Q: The target is an RNA-binding S4 domain-containing protein from Eubacteriales: MGINMNTEKDEQLFKKRLLELARTAYNKNINTYTDFLTLNEISIFYSTKPELPDVKYELFGGFDGAERRILCFCGDSSVKAFSDYIACLKITPLNKKYSDDFSHRDFLGSIMNLGTTRGKIGDILVKDKEGYIYCESKLSYYLAENLEKIKHTNVRCEVIAGDAPALTPEFKEIKGSVASPRLDAVIALAFQSSRSSILSLISGGKVFVDGRLVESNSYQLKENETVSVRGYGKFIYNGLENQTKKGRYYVSLSKYI

The starting nanobody, numbered sequentially rather than by an antibody scheme, is: QVQLQESGGGLVQPGGSLRLSCAASGFPVILYRMSWVRQAPEKGLEWVSTITAGNDEKYYKDSVKGRFTVSRDNAKNTLYLQMNSLKPEDAAQYYCARIKNGSSVFTASGLDLRGQGTQVTVSS

Predicted complex (target, then binder):
Amino acid sequence: MGINMNTEKDEQLFKKRLLELARTAYNKNINTYTDFLTLNEISIFYSTKPELPDVKYELFGGFDGAERRILCFCGDSSVKAFSDYIACLKITPLNKKYSDDFSHRDFLGSIMNLGTTRGKIGDILVKDKEGYIYCESKLSYYLAENLEKIKHTNVRCEVIAGDAPALTPEFKEIKGSVASPRLDAVIALAFQSSRSSILSLISGGKVFVDGRLVESNSYQLKENETVSVRGYGKFIYNGLENQTKKGRYYVSLSKYI
Amino acid sequence: QVQLQESGGGLVQPGGSLRLSCAASGFPVILYRMSWVRQAPEKGLEWVSTITAGNDEKYYKDSVKGRFTVSRDNAKNTLYLQMNSLKPEDAAQYYCARIKNGSSVFTASGLDLRGQGTQVTVSS
């Protein structure tokens, strides 16, 4: 599969931006920041690191385990990188009893209709008809003033003090038999999906292992690796339970739900 | 009840190796940023290493890069520090710690949970 010219140009522009931010942080002994990066952009950053000045960096998206993260080049390592840079918004229905059920897509759609860019918005956490949205701090008051409806439900949007309450993820334990602990086979088990659709996700740059892009269908998963699949979810590969008489592998994984 | 319990310290000769363990209870370590910090006698806490949630990134103090490796095991809910090529200046009480949300990954301050520590002694 060939590289799209727009994608390649976009990658080069992003690399140039990283160099500019890193050089500024290094030369002026200040912190510099990206917008919220996708997993693919974070993967490009890792591949670009050898070309950057020797400056420390942090990735953070507002909470531990965030997928979308801001990259800070830490020109002064004694300064807290993110204390005033990311805000959390709580969105609640005005009448929870009569509220729609909301998905992540419903929250994102309403936010984007306010004319914001996706890069200013981090992860969106949905629980029990409520939403927590991470965003760059400078956008927070605009969203709090202007986000009034999700689907057909009137909502209140407010900046919350400090961090959002910890949301402990729940896991579904999945065990099953595979011919080998290959990335494609384990993903197919995790999401009960066809092998052909999984192959296209992997080759299409949608699959990340421990935060790094993996495009090889035959990548052999190692114990404790976290696999993120764009559009499907993520899981932890716990490893082998047994090898069966026919030489198949009985594997265990913990899927985020 | 959340807690951390370190083990694996001991006496080694310069150039030797140790693997420290940090067993966690009450929370899953894979979901948090976790650090190793150390304290030599009459000194403050010194940051050594940090591993991010989901194992996406590992950070090391410059003096230990290439010698120390941080990792964790989800099934055992345990954090590890493999220490190779140990030097006398590495001798300290080593603690594993959970980092408070929003804190820098390069500091020994901002910890929201810390264990009792395990002693590493390096002597000829």
């Amino acid at each position: 599969m060939g590289i799209n010219m727009n994608t390649e140009k976009d990658e080069q522009l992003f690399k140039k931006r990283l160099l500019e931010l890193a050089r500024t942080a290094y030369n002026k002994n200040i912190n510099t920041y990206t917008d919220f990066l996708t997993l693919n952009e974070i993967s490009i950053f890792y591949s670009t690191k050898p070309e950057l000045p020797d400056v420390k960096y942090e990735l953070f998206g507002g909470f531990d385990g965030a997928e979308r993260r801001i990259l800070c080049f830490c020109g002064d390592s004694s300064v807290k990188a993110f204390s005033d840079y990311i805000a959390c918004l709580k969105i609640t229905p005005l009448n929870k009893k009569y509220s729609d059920d909301f998905s992540h897509r419903d929250f994102l759609g309403s936010i984007m209709n306010l004319g914001t860019t996706r890069g200013k918005i981090g992860d969106i956490l949905v629980k029990d008809k409520e939403g927590y949205i991470y965003c760059e701090s400078k956008l927070s008051y605009y969203l709090a003033e202007n986000l009034e409806k999700i689907k057909h439900t009137n909502v209140r949007c407010e900046v919350i003090a400090g961090d959002a309450p910890a949301l402990t993820p729940e896991f579904k334990e999945i065990k099953g038999s595979v011919a080998s602990p290959r990335l494609d086979a384990v993903i197919a088990l995790a999401f009960q999906s066809s092998r052909s659709s999984i192959l296209s996700l992997i080759s299409g740059g949608k699959v990340f292992v421990d935060g790094r892009l993996v495009e090889s269908n035959s990548y052999q998963l190692k114990e404790n690796e976290t696999v993120s699949v764009r559009g499907y979810g993520k899981f932890i590969y716990n490893g082998l339970e047994n090898q069966t008489k026919k030489g198949r592998y009985y594997v265990s994984l913990s899927k985020y739900i | 009840q959340v807690q951390l319990q370190e083990s694996g310290g001991g006496l080694v000769q310069p150039g030797g190796s140790l693997r420290l363990s940090c067993a966690a209870s009450g929370f899953p370590v894979i979901l948090y940023r976790m650090s190793w910090v150390r304290q030599a006698p009459e000194k403050g806490l010194e940051w050594v290493s940090t591993i991010t949630a989901g194992n996406d990134e590992k950070y090391y103090k410059d003096s230990v890069k290439g010698r120390f490796t941080v990792s964790r095991d989800n099934a055992k809910n345990t954090l590890y520090l493999q220490m190779n090529s140990l030097k006398p200046e590495d001798a300290a009480q080593y603690y594993c710690a959970r980092i408070k949300n929003g804190s820098s990954v390069f500091t020994a301050s901002g910890l929201d949970l810390r264990g009792q520590g395990t002693q590493v002694t390096v002597s000829s």

A: Every structure and binding effect here is a computed prediction, plausible but unmeasured.

Q: What does N55->G do in the binder's CDR2?

A: N55 hydrogen bonds to the backbone of target N224. With glycine, the design is predicted to bind much more weakly than the start. No reliable binding pose emerges, perhaps because glycine both removes that bond and loosens the loop.

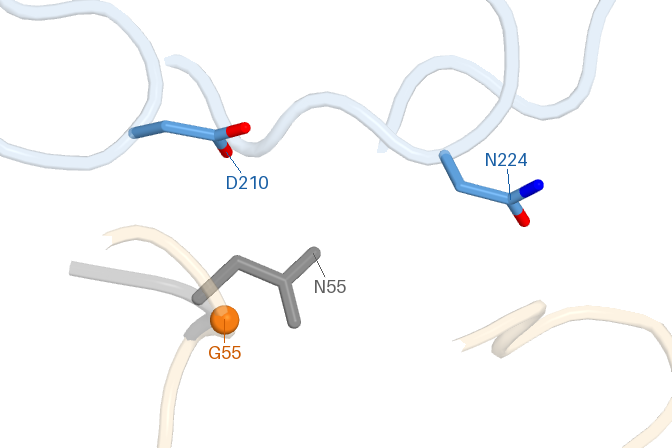
N55->G overlaid on the earlier pose, with the old side chain gray, the new residue orange, and target D210 and N224 blue. Here and below, any dashes link polar atoms that lie close in one sampled model; only those that persist from model to model count as bonds in the text.

Q: And F106->L, in CDR3?

A: F106 rests against target K56 and Y57. Predicted binding is far weaker than for the start, and the binder's placement becomes uncertain. Leucine is also hydrophobic, but probably cannot replace the ring's broad, flat surface.

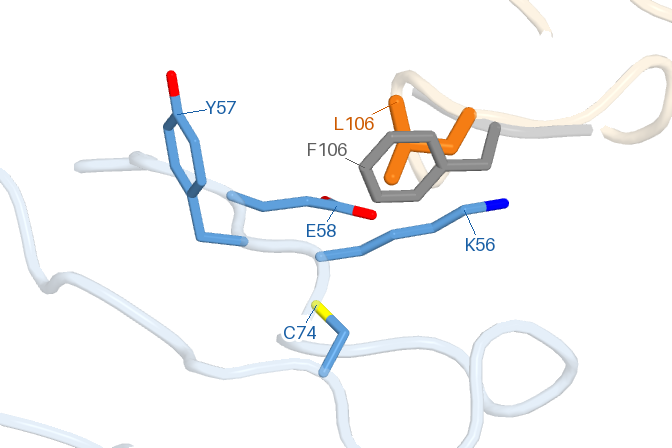
F106->L overlaid on the earlier pose, near target K56, Y57 and E58.

Q: What about I30->K, in CDR1?

A: I30 makes a nonpolar contact with target I236. This design is predicted to bind much more weakly than the start. It has no dependable pose, plausibly because a charged lysine suits that hydrophobic spot poorly.

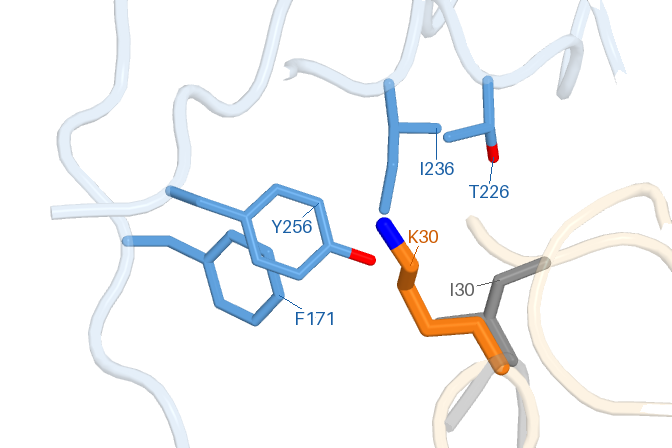
I30->K overlaid on the earlier pose, near target F171, I236 and Y256.

Q: How does E57->L fare in CDR2?

A: The binder's E57 lies against target Y46 and Y57, hydrogen bonds to both, and forms a salt bridge with target R212. The swap is expected to weaken binding greatly relative to the start. No convincing complex forms, likely because leucine can supply neither the hydrogen bonds nor the charge.

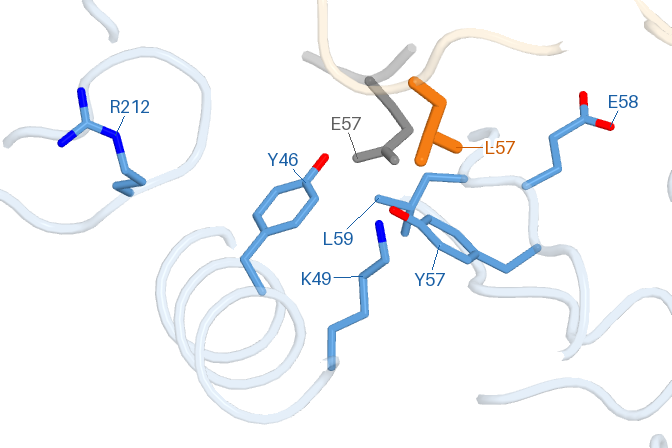
E57->L with target Y46, Y57 and R212.

Q: What happens with R33->N, in CDR1?

A: R33 touches target F60 and D64, forming a salt bridge with the latter. The design is predicted to bind far more weakly, so the start remains the running best. The new contacts are unclear, but asparagine presumably lacks the reach and positive charge this site favors.

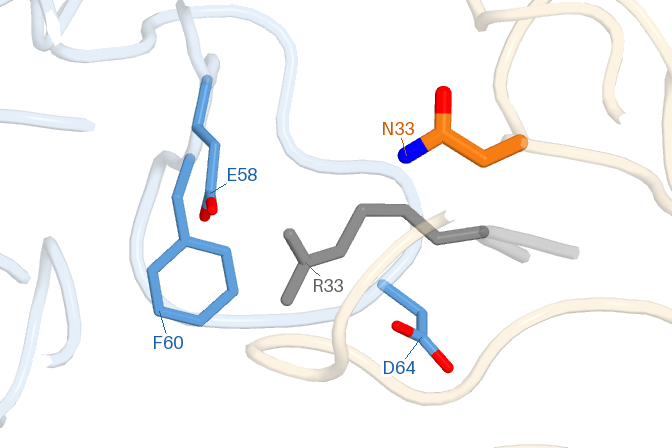
R33->N with target E58, F60 and D64.

Q: And D56->W, in CDR2?

A: D56 forms a salt bridge with target R69 and hydrogen bonds to the backbone of target G211, while its own backbone bonds to target R212. With tryptophan, the design is predicted to bind much more tightly and becomes the running best.

W56 spreads across target L39, G65, R69, D210 and G211. The binder's E57 takes up a salt bridge with target R69 and trades its contacts with target Y57 for packing against L59. Binder Y59 gains target E58, while binder L31 loses target Y256. The large ring probably fills space that aspartate leaves open, with its neighbor taking over the charge pairing.

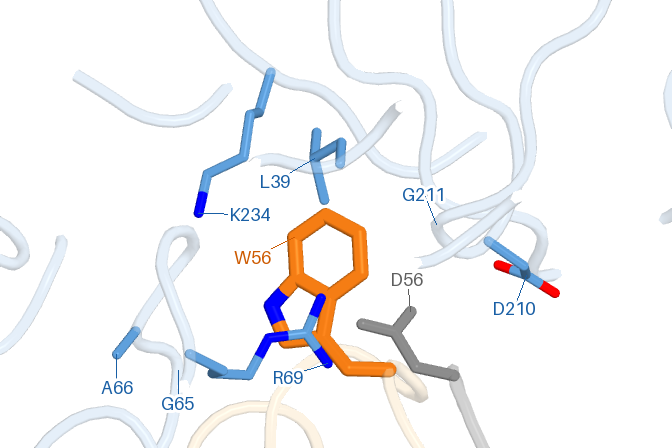
D56->W with target L39, G65, R69, D210 and G211.

Q: With W56 carried forward, what does L31->D do?

A: L31, in CDR1, sits against target P169 and F171. Modelled binding is much weaker than for the running best, with no trustworthy pose. Burying a carboxylate against these nonpolar rings would likely cost its hydration and offer little in return.

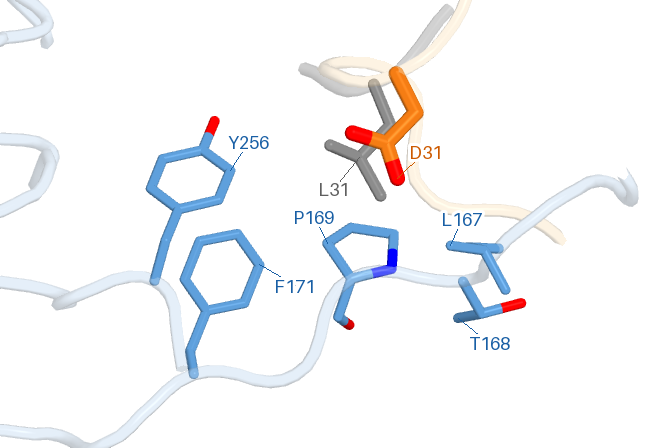
L31->D with target P169, F171 and Y256.

Q: What about E57->S?

A: The binder's E57 now touches target Y46 and L59, hydrogen bonds to that tyrosine, and pairs with target R69. The serine design is predicted to bind far more weakly than the running best and finds no settled position. Taken with the leucine result, this suggests that neither bulk nor polarity alone replaces a long, acidic side chain.

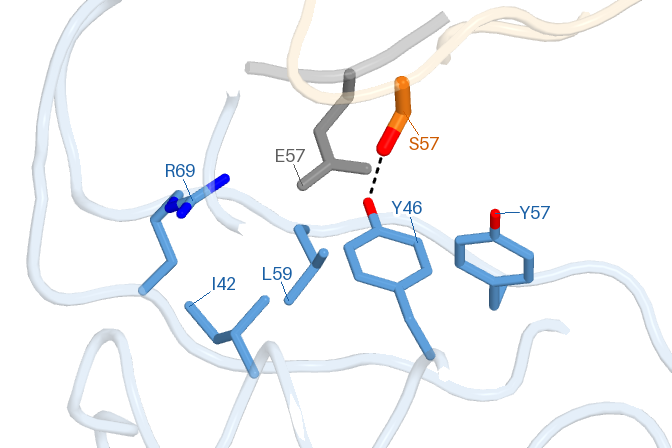
E57->S with target Y46, L59 and R69.

Q: How does L111->F turn out, in CDR3?

A: L111 has no consistent contact with the target. The design is predicted to bind more tightly, so F111 joins W56 in the running best.

F111 makes no lasting target contact either. Elsewhere, binder S104 and the backbone of V105 gain hydrogen bonds to target E58, and binder L31 regains target Y256. Binder Y59 loses its contacts with target E58 and L59, and binder N101 loses a bond to the backbone of target D64. Phenylalanine may adjust how CDR3 sits, but these mixed changes do not clearly explain the gain.

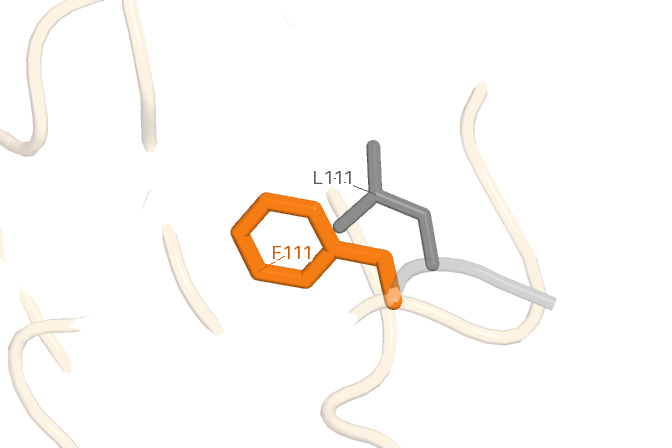
L111->F, with no target residue near enough to be drawn.

Q: And I30->M?

A: I30 still leans on target I236. This design is predicted to bind more weakly than the running best. Methionine keeps the same partner, so the contacts do not account for the drop, though the stiffer, branched isoleucine may fit more snugly.

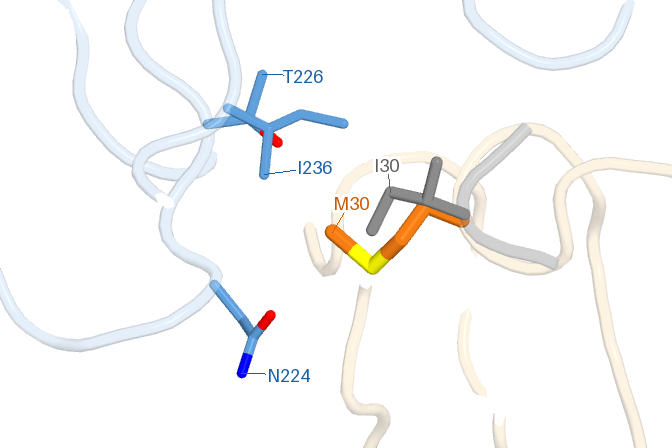
I30->M with target N224, T226 and I236.

Q: What comes of L31->F?

A: L31 now contacts target P169, F171 and Y256. Predicted binding is about the same, and the running best keeps leucine. Of those partners F31 retains only P169, while binder P28 picks up target T168 and binder W56 picks up target A66. Gains and losses may cancel, and the site seems to accept another hydrophobic residue far more readily than aspartate.

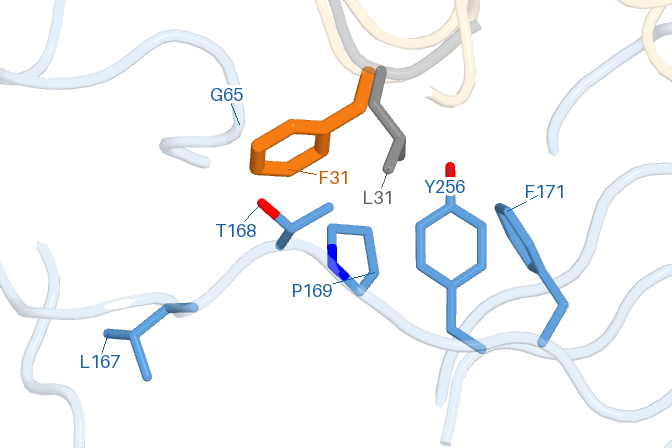
L31->F with target T168, P169, F171 and Y256.

Q: What does S104->H do in CDR3?

A: S104 hydrogen bonds to target E58. With histidine, the design is expected to bind much more weakly than the running best. H104 only grazes target E58, S77, K80 and A81, and binder F106 loses its contact with E58. Binder R33 gains a salt bridge to target E58 and binder Y59 recovers its contacts with target E58 and L59, apparently without compensating. The ring is probably too bulky to bond where the small hydroxyl does.

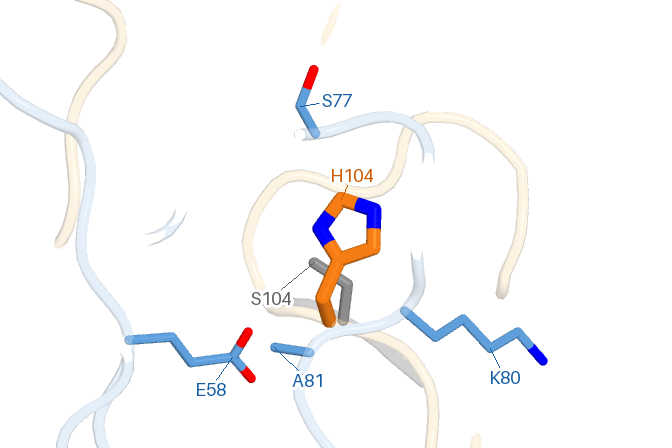
S104->H with target E58, S77, K80 and A81.

Q: And S103->W, beside it?

A: S103 has no persistent partner on the target. The design is predicted to bind more tightly and becomes the running best. W103 lies against target V79 and K80, while binder S104 now touches V79 and forms a backbone-to-backbone hydrogen bond with it. The ring likely covers the valine and the nonpolar stem of the lysine, helping to seat the loop.

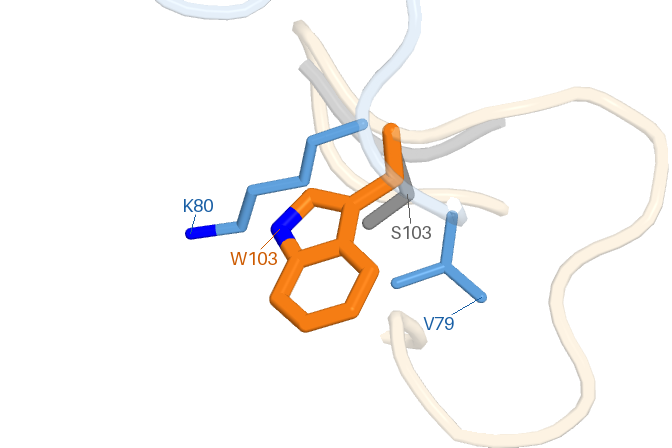
S103->W with target V79 and K80.

Q: With W103 in place, what about S104->W?

A: S104 now hydrogen bonds to target E58 and holds target V79 through packing and the backbone bond. The design is predicted to bind far more weakly than the running best. W104 exchanges those contacts for one with target S77, and binder W103 loses V79, although binder R33 gains a salt bridge to E58. As with histidine, a large side chain seems to disturb a close fit.

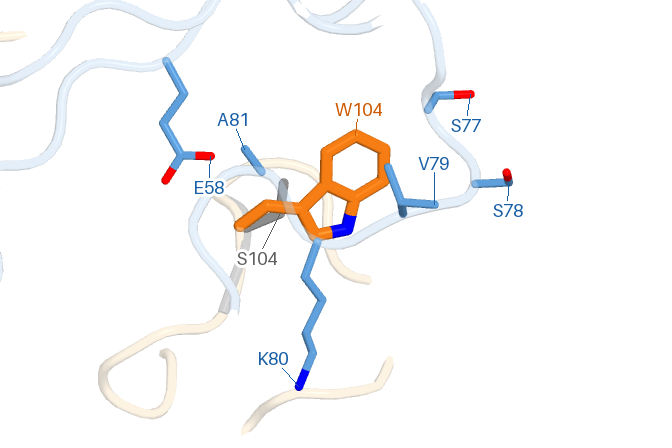
S104->W with target E58, S77, V79 and K80.

Q: Which design comes out best overall?

A: The one carrying D56->W/S103->W/L111->F. It has a confidently modelled interface and is predicted to bind much more tightly than the start.

Its sequence is: QVQLQESGGGLVQPGGSLRLSCAASGFPVILYRMSWVRQAPEKGLEWVSTITAGNWEKYYKDSVKGRFTVSRDNAKNTLYLQMNSLKPEDAAQYYCARIKNGWSVFTASGFDLRGQGTQVTVSS

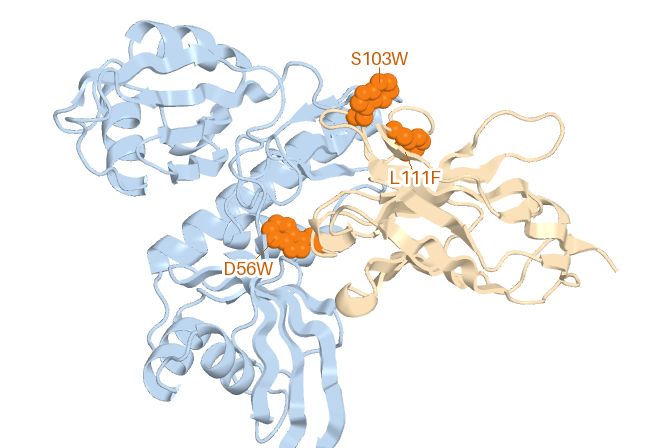
The whole final complex, with the target pale blue, the binder pale orange, and the side chains changed by D56->W/S103->W/L111->F as orange spheres.

Q: What does this target want from a binder?

A: In CDR2, the predictions favor a large aromatic at position 56, against the target surface around L39, R69 and G211. They favor flanking it with asparagine at 55, bonding to the backbone of target N224, and glutamate at 57, reaching target Y46 and R69. In CDR1, they prefer isoleucine at 30 against target I236, leucine or phenylalanine at 31 by target P169, and arginine at 33 to pair with target D64.

In CDR3, they favor tryptophan at 103 over target V79 and K80, a small hydrogen-bonding serine at 104 for target E58, and phenylalanine at 106 against target K56. Phenylalanine at 111 appears to help indirectly.

The predictions argue against charge at the hydrophobic positions 30 and 31, methionine at 30, bulky rings at 104, giving up the ring at 106, and removing the bonding groups at 33, 55 and 57.